# A nanobody against ribosomal protein bL17

The target is large ribosomal subunit protein bL17 from Malacoplasma penetrans.

Target sequence: MSYINKKGKTTSWRLMVIRQQVSEVIANNQITTTLTKAKETRKHVDRIITLAKKNTLASRRAAAAILLDTSISTKDQLIQKLFTDLQKKYTSRNGGYTRILKLGRRKGDNVEEAILQLV

Starting nanobody, numbered sequentially along the chain: QLQLVESGGGLVQAGGSLRLSCTASGFTDLMGWFRQGPGKEREFVASIYISSGSIYYADSVKGRFTISRDNAKNTLYLQMNSLKSEDTAVYYCAARLATRRPLPFRIMYWGKGTRVTVSS

Predicted complex (target, then binder):
Amino acid sequence: MSYINKKGKTTSWRLMVIRQQVSEVIANNQITTTLTKAKETRKHVDRIITLAKKNTLASRRAAAAILLDTSISTKDQLIQKLFTDLQKKYTSRNGGYTRILKLGRRKGDNVEEAILQLV
Amino acid sequence: QLQLVESGGGLVQAGGSLRLSCTASGFTDLMGWFRQGPGKEREFVASIYISSGSIYYADSVKGRFTISRDNAKNTLYLQMNSLKSEDTAVYYCAARLATRRPLPFRIMYWGKGTRVTVSS
């Protein structure tokens, strides 16, 4: 129950946003979001790629619990990509599967934006 | 879909200048330049927010590089002066489609890149 805090509602929403962003990074190889969300989502992208490298039934189930359908790919397509294409791509790499590129600050709230992308 | 076409790369001696161009096929709200040197990771160079006009530079290029845009031609420029051998890289244009909806994430579109080689 690590995704529920004292406020409950805010933690669930944040976890759903993170799952959406992880799924979109797997689908599109990159997203643009706030720097804070990019740093948070990076942890989950690195973890899901580590699951793909393990390539066990348990790791597939764990990845399936994180991924969501996206506009361009279904959850099943993302699992396929993760456990074939990305697993092979990162066979020789131990960690550091993403990079964050700062973009500047958007008008209005002056929040720093960044690209989170697969290496 | 957004297509980006870079041009202007080439071979130049240290201390020289080049101007890169990038033409976008659609309306953008953010454009920028990135680069990837030999054996290095891709890194940020400069960005411009289209509506606000806000401009950001990497520390390594401040004072030497100038980002600008021609709204009529939907073209992004990077004027590179006082070039150093460390500036040798493939330079990529990147852009984000303009949208009226607040989205939790957005997609950057990338050009194929243009090679800049700075010889000593």

All structures and outcomes here come from comparing computed models, not from measurement.

## CDR3 and the neighbouring loops

The first trial makes the replacement Arg106Tyr in the binder's CDR3, where the arginine shares a main-chain hydrogen bond with target Thr32. Predicted affinity is lower, and the starting design remains the running best. Tyrosine keeps that bond and adds one to the target's own Arg106, but the binder's framework loses links to target Arg99, Leu101 and Leu103. Its new contacts with target Gln30 and Lys89 apparently do not compensate.

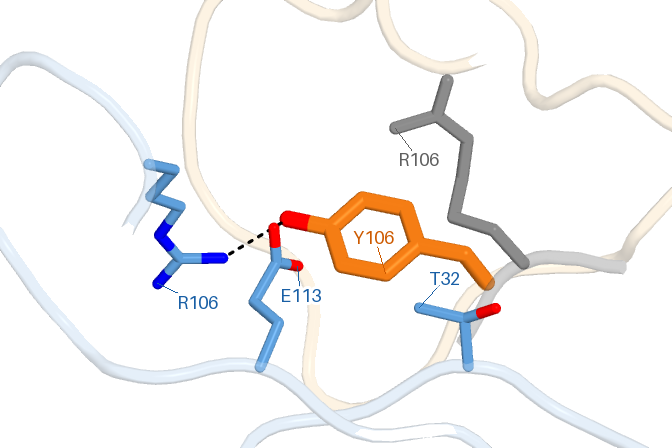
Arg106Tyr, with the old side chain gray, the new one orange, and target Thr32, Arg106 and Glu113 blue. Throughout, dashed lines are the polar contacts of just the one model drawn; a bond that most other predictions lack is treated as absent in the text.

The next trial pairs Leu30Val in CDR1 with Pro104Asp in CDR3. The leucine rests against target Leu103, and the proline's backbone hydrogen-bonds to target Gln21 and Thr33. The pair is predicted to be neutral and is not kept. Valine still meets Leu103, while aspartate reaches target Val17 and Lys37 but gives up the Gln21 bond, so gains and losses may cancel.

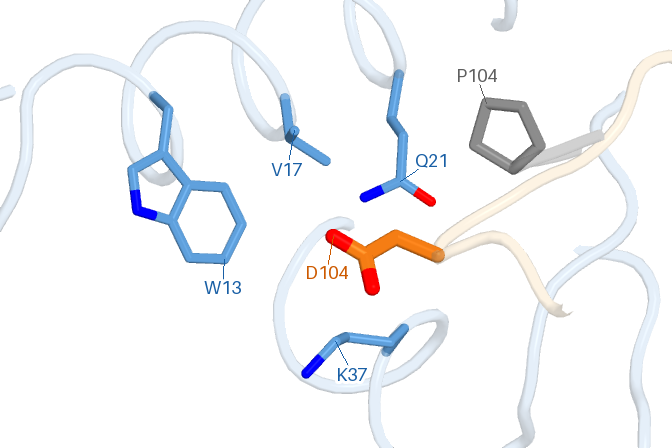
Pro104Asp with target Trp13, Val17, Gln21 and Lys37.

Pro104Phe replaces the same proline, together with Ser52Asp in CDR2, where the serine touches target Lys107. The modelled interaction gets slightly stronger, and both enter the running best. Phenylalanine preserves the backbone bonds and lies against Trp13, Val17 and Gln20 on a target helix, while aspartate stays beside Lys107. Either covering nonpolar surface or complementing the lysine's charge could account for the gain.

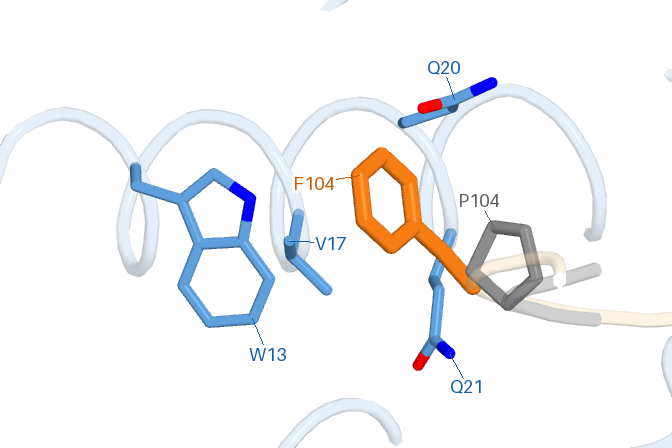
Pro104Phe with target Trp13, Val17, Gln20 and Gln21.

Leu30Val returns with Arg106Glu, changing the residues that meet target Leu103 and Thr32, respectively. This is predicted to improve binding, and both are carried forward. Valine keeps the Leu103 contact and glutamate the main-chain bond, so the contacts do not explain the gain, and this trial alone cannot assign it.

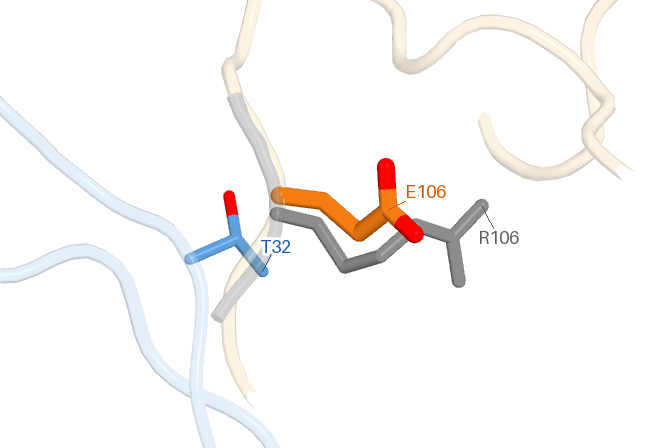
Arg106Glu with target Thr32.

## The two ends of CDR3

Arg96Tyr and Thr99Ser alter the start of the loop. The arginine forms a salt bridge with target Glu113, whereas the threonine has no lasting target partner. Predicted affinity is far lower, and neither is kept. The binder can no longer be placed reliably, so its new contacts are unknown. Losing the salt bridge is a plausible cause, but Thr99Ser may also contribute.

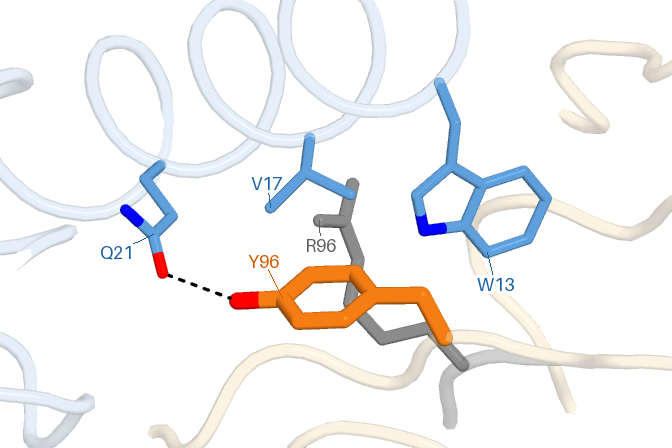
Arg96Tyr, with the old binder laid onto the new pose, and target Trp13, Val17 and Gln21.

At the loop's other end, Met108Tyr replaces a residue that nestles among target Thr32, Leu103 and Ile115 and bonds through its backbone to target Gln30. This is expected to reduce affinity sharply, so methionine stays. No trustworthy binding arrangement emerges. Probably a flexible, nonpolar chain fits this strand surface in a way that a rigid, hydroxyl-bearing ring cannot.

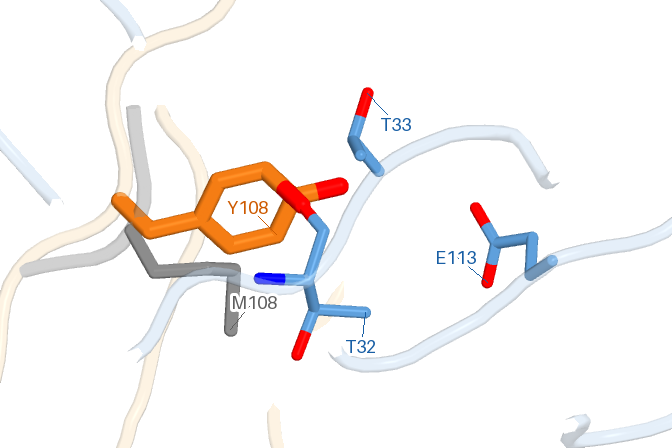
Met108Tyr, with the old binder superimposed on the new pose, and target Thr32, Thr33 and Glu113.

## CDR2 and the helix-facing stretch of CDR3

Asp52Tyr comes with Phe104Ser. The aspartate touches target Lys107, and the phenylalanine now covers target Val17 and Gln20. Predicted affinity is about the same, and the running best stands. Tyrosine lies along target Arg106 and Lys107 and bonds to the latter's backbone, while serine only grazes target Glu24 and Ser71. Gains in CDR2 and further along CDR3 may offset the lost helix contacts.

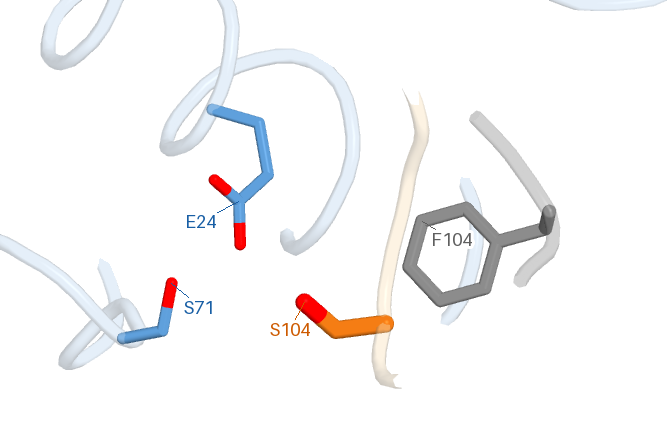
Phe104Ser, with the old binder laid onto the new pose, and target Glu24 and Ser71.

Tyr56Trp, at the edge of CDR2, is tried with Ile107Arg in CDR3. The tyrosine lies over target Gly104 and Arg105, and the isoleucine against target Asn28. The combination is predicted to be neutral and is dropped. Tryptophan covers the same residues and bonds to the Arg105 backbone, and arginine hydrogen-bonds to Asn28. Binder Phe104, however, loses its backbone bonds, perhaps cancelling those additions.

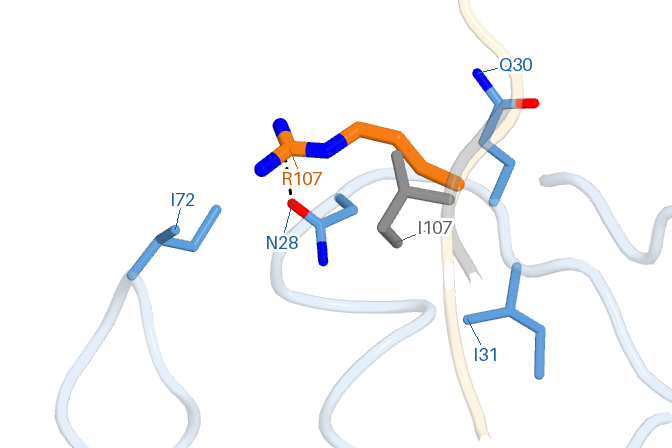
Ile107Arg with target Asn28, Gln30, Ile31 and Ile72.

Phe104Tyr and Glu106His change the ring beside target Val17 and Gln20 and the residue paired with target Thr32. The modelled interaction is essentially unchanged, and neither is adopted. Tyrosine contacts target Trp13 and Val17, hydrogen-bonding to the former, while histidine retains the Thr32 pairing. That bond uses only main-chain atoms, which probably explains why it survives such different side chains.

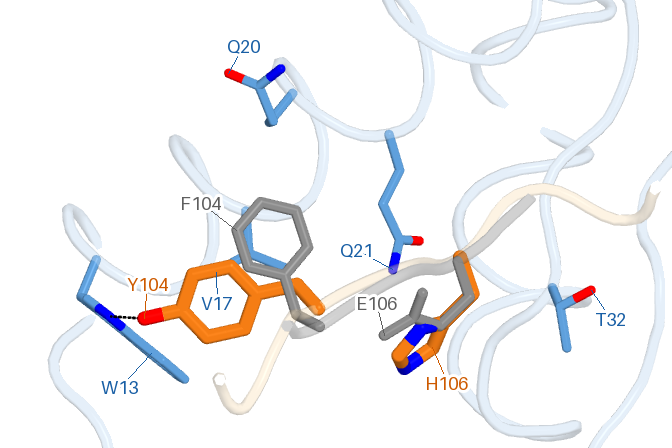
Phe104Tyr and Glu106His with target Trp13, Val17, Gln20, Gln21 and Thr32.

Glu106Arg, alone, restores the original residue opposite target Thr32. It is predicted to be slightly beneficial and joins the running best. The main-chain pairing persists, and Thr32 gains hydrogen bonds from this residue's backbone and from binder Arg96, suggesting a better-seated loop. Since undoing Arg106Glu costs nothing, the earlier gain from that pair traces to Leu30Val.

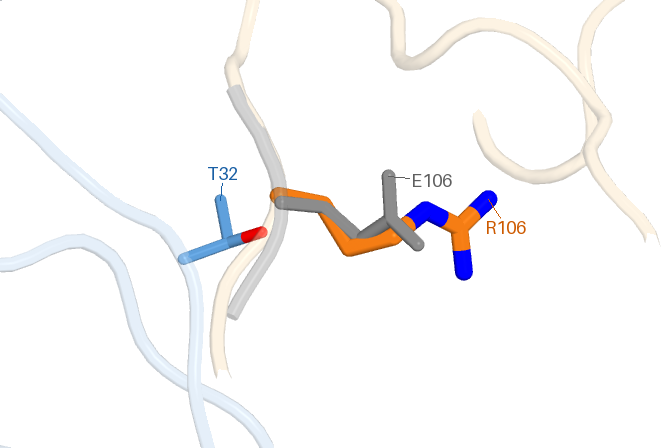
Glu106Arg with target Thr32.

## CDR1 and the first half of CDR3

Val30Trp is combined with Thr99Ser. The valine touches target Leu103, and the threonine makes no consistent target contact. The modelled interaction gets much weaker, and both are discarded. Tryptophan still meets Leu103 and bonds to its backbone, but binder Arg42 and Phe44 lose contact with target Leu101 and Lys102, respectively. The large ring may shift the framework, or the threonine may help shape CDR3; this trial cannot separate the two.

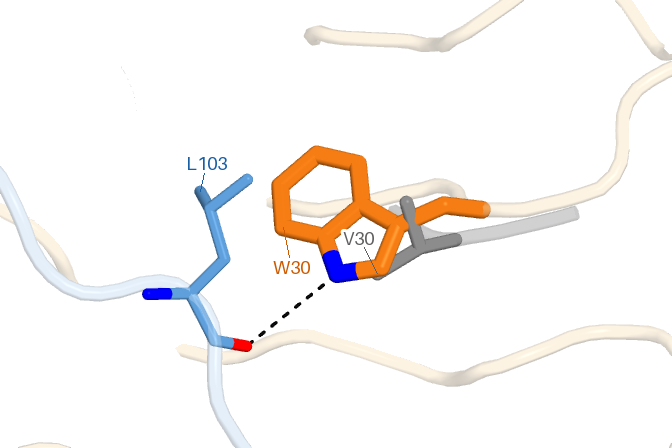
Val30Trp with target Leu103.

Pro102Ser changes a CDR3 residue that likewise has no regular partner on the target. Predicted affinity hardly moves, and proline is retained. Serine finds no partner either, and although contacts shift elsewhere, the loop does not seem to depend on proline's rigidity here.

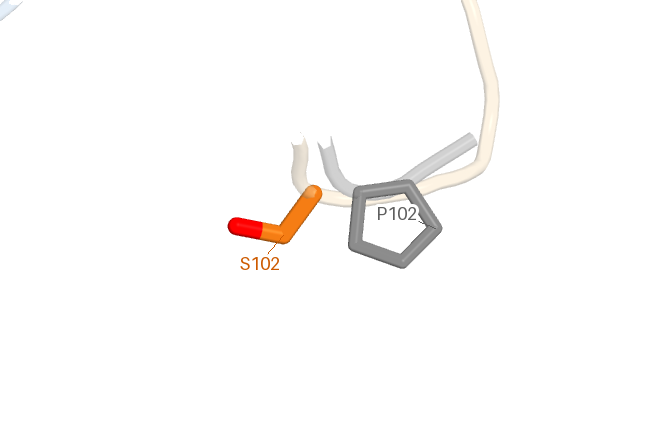
Pro102Ser, with no target residue near enough to draw.

Arg96Tyr is now paired with Ala98Arg. Binder Arg96 bonds to target Thr32 and Glu113, while the alanine has no stable contact. The pair is predicted to impair binding severely and is rejected. The binder's placement is too uncertain to read contacts from. Both trials containing Arg96Tyr end this way, which implicates the lost salt bridge, though neither isolates it.

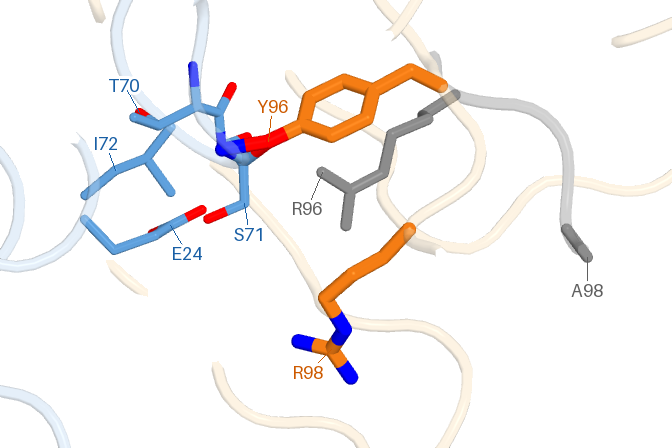
Arg96Tyr and Ala98Arg, with the old binder overlaid on the new pose, and target Glu24, Thr70, Ser71 and Ile72.

## Around target Glu24 and the Leu103 to Lys107 segment

Phe105Tyr adds a hydroxyl to the CDR3 ring that rests on target Glu24 and Ile31. It is predicted to be neutral, so phenylalanine stays. Tyrosine keeps those contacts, reaches target Gln20 and hydrogen-bonds to Glu24, while the salt bridge between binder Glu41 and target Arg99 is among the contacts lost. The new bond may do little more than replace bonds to water.

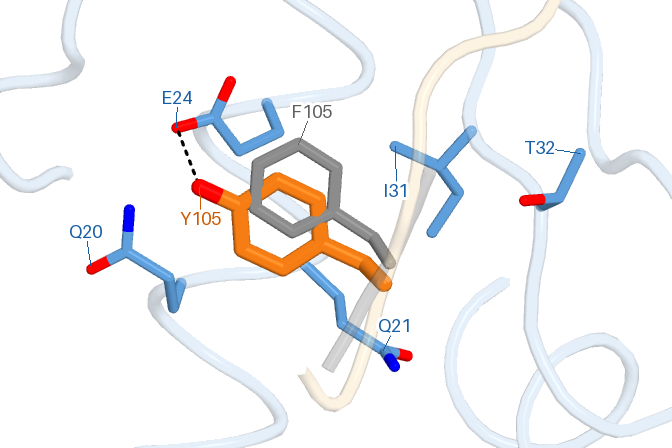
Phe105Tyr with target Gln20, Gln21, Glu24, Ile31 and Thr32.

Asp52Gln removes the CDR2 charge next to target Lys107. Affinity is expected to stay about level, and the replacement is not kept. Glutamine still touches Lys107 and bonds to the backbone of target Arg105 and Lys107. A negative charge therefore looks dispensable here, at least when hydrogen bonds take its place.

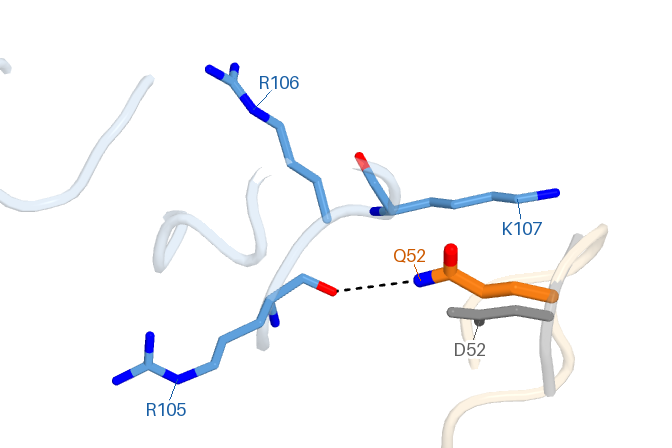
Asp52Gln with target Arg105, Arg106 and Lys107.

Val30Trp is tried with Tyr56Ser. The valine meets target Leu103, and the tyrosine covers target Gly104 and Arg105, bonding to the latter's backbone. Predicted affinity is about unchanged, and the running best stands. Tryptophan again bonds to the Leu103 backbone, while serine scarcely reaches the target. Tryptophan can thus be accommodated, which casts suspicion on Thr99Ser in the earlier pairing, unless the smaller residue at binder position 56 lets the interface adjust.

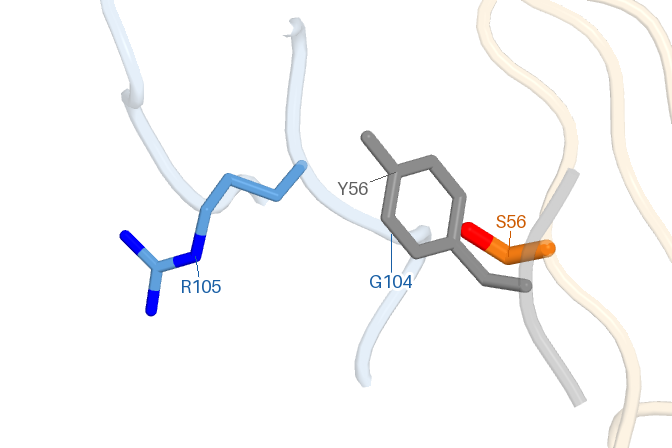
Tyr56Ser with target Gly104 and Arg105.

## The whole interface

The overall best design carries Leu30Val, Ser52Asp and Pro104Phe. Its predicted affinity is far higher than that of the start, and its interface is modelled with moderate confidence.

Final sequence: QLQLVESGGGLVQAGGSLRLSCTASGFTDVMGWFRQGPGKEREFVASIYISDGSIYYADSVKGRFTISRDNAKNTLYLQMNSLKSEDTAVYYCAARLATRRPLFFRIMYWGKGTRVTVSS

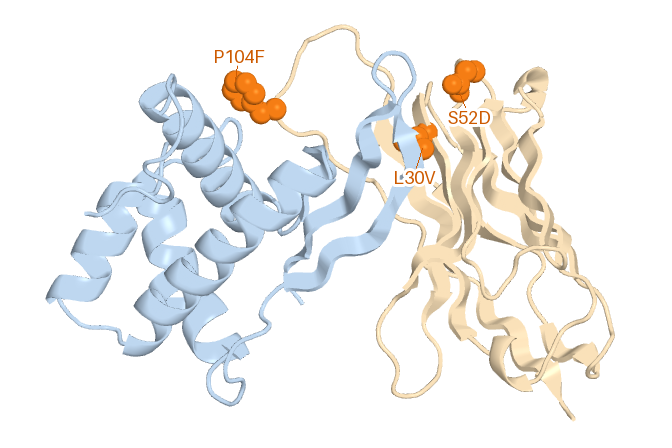
The final complex, with the target pale blue, the binder pale orange and the side chains that differ from the start as orange spheres.

The predictions favor a binder that covers the nonpolar strand surface at target Leu101, Leu103 and Ile115. The binder does this with Val30, preferred to leucine, a flexible Met108, and the rings of Phe34, Phe44 and Trp110, which were never varied. Alongside, binder Arg96 supplies a positive charge for target Glu113, which also hydrogen-bonds to binder Tyr49.

Toward the target's helix, the favored design presents aromatic rings at binder positions 104 and 105, with tyrosine tolerated, although the benefit of a ring at 104 is never isolated. Binder position 106 holds target Thr32 through its backbone, with arginine slightly preferred to glutamate. Binder positions 52, 56, 102 and 107 appear more permissive, and extra hydrogen bonds do not by themselves signal higher predicted affinity.

The predictions argue against tyrosine at binder position 106 and strongly against it at 108. They also favor leaving binder Arg96 and Thr99 alone, with the caveat that those two were changed only in paired replacements.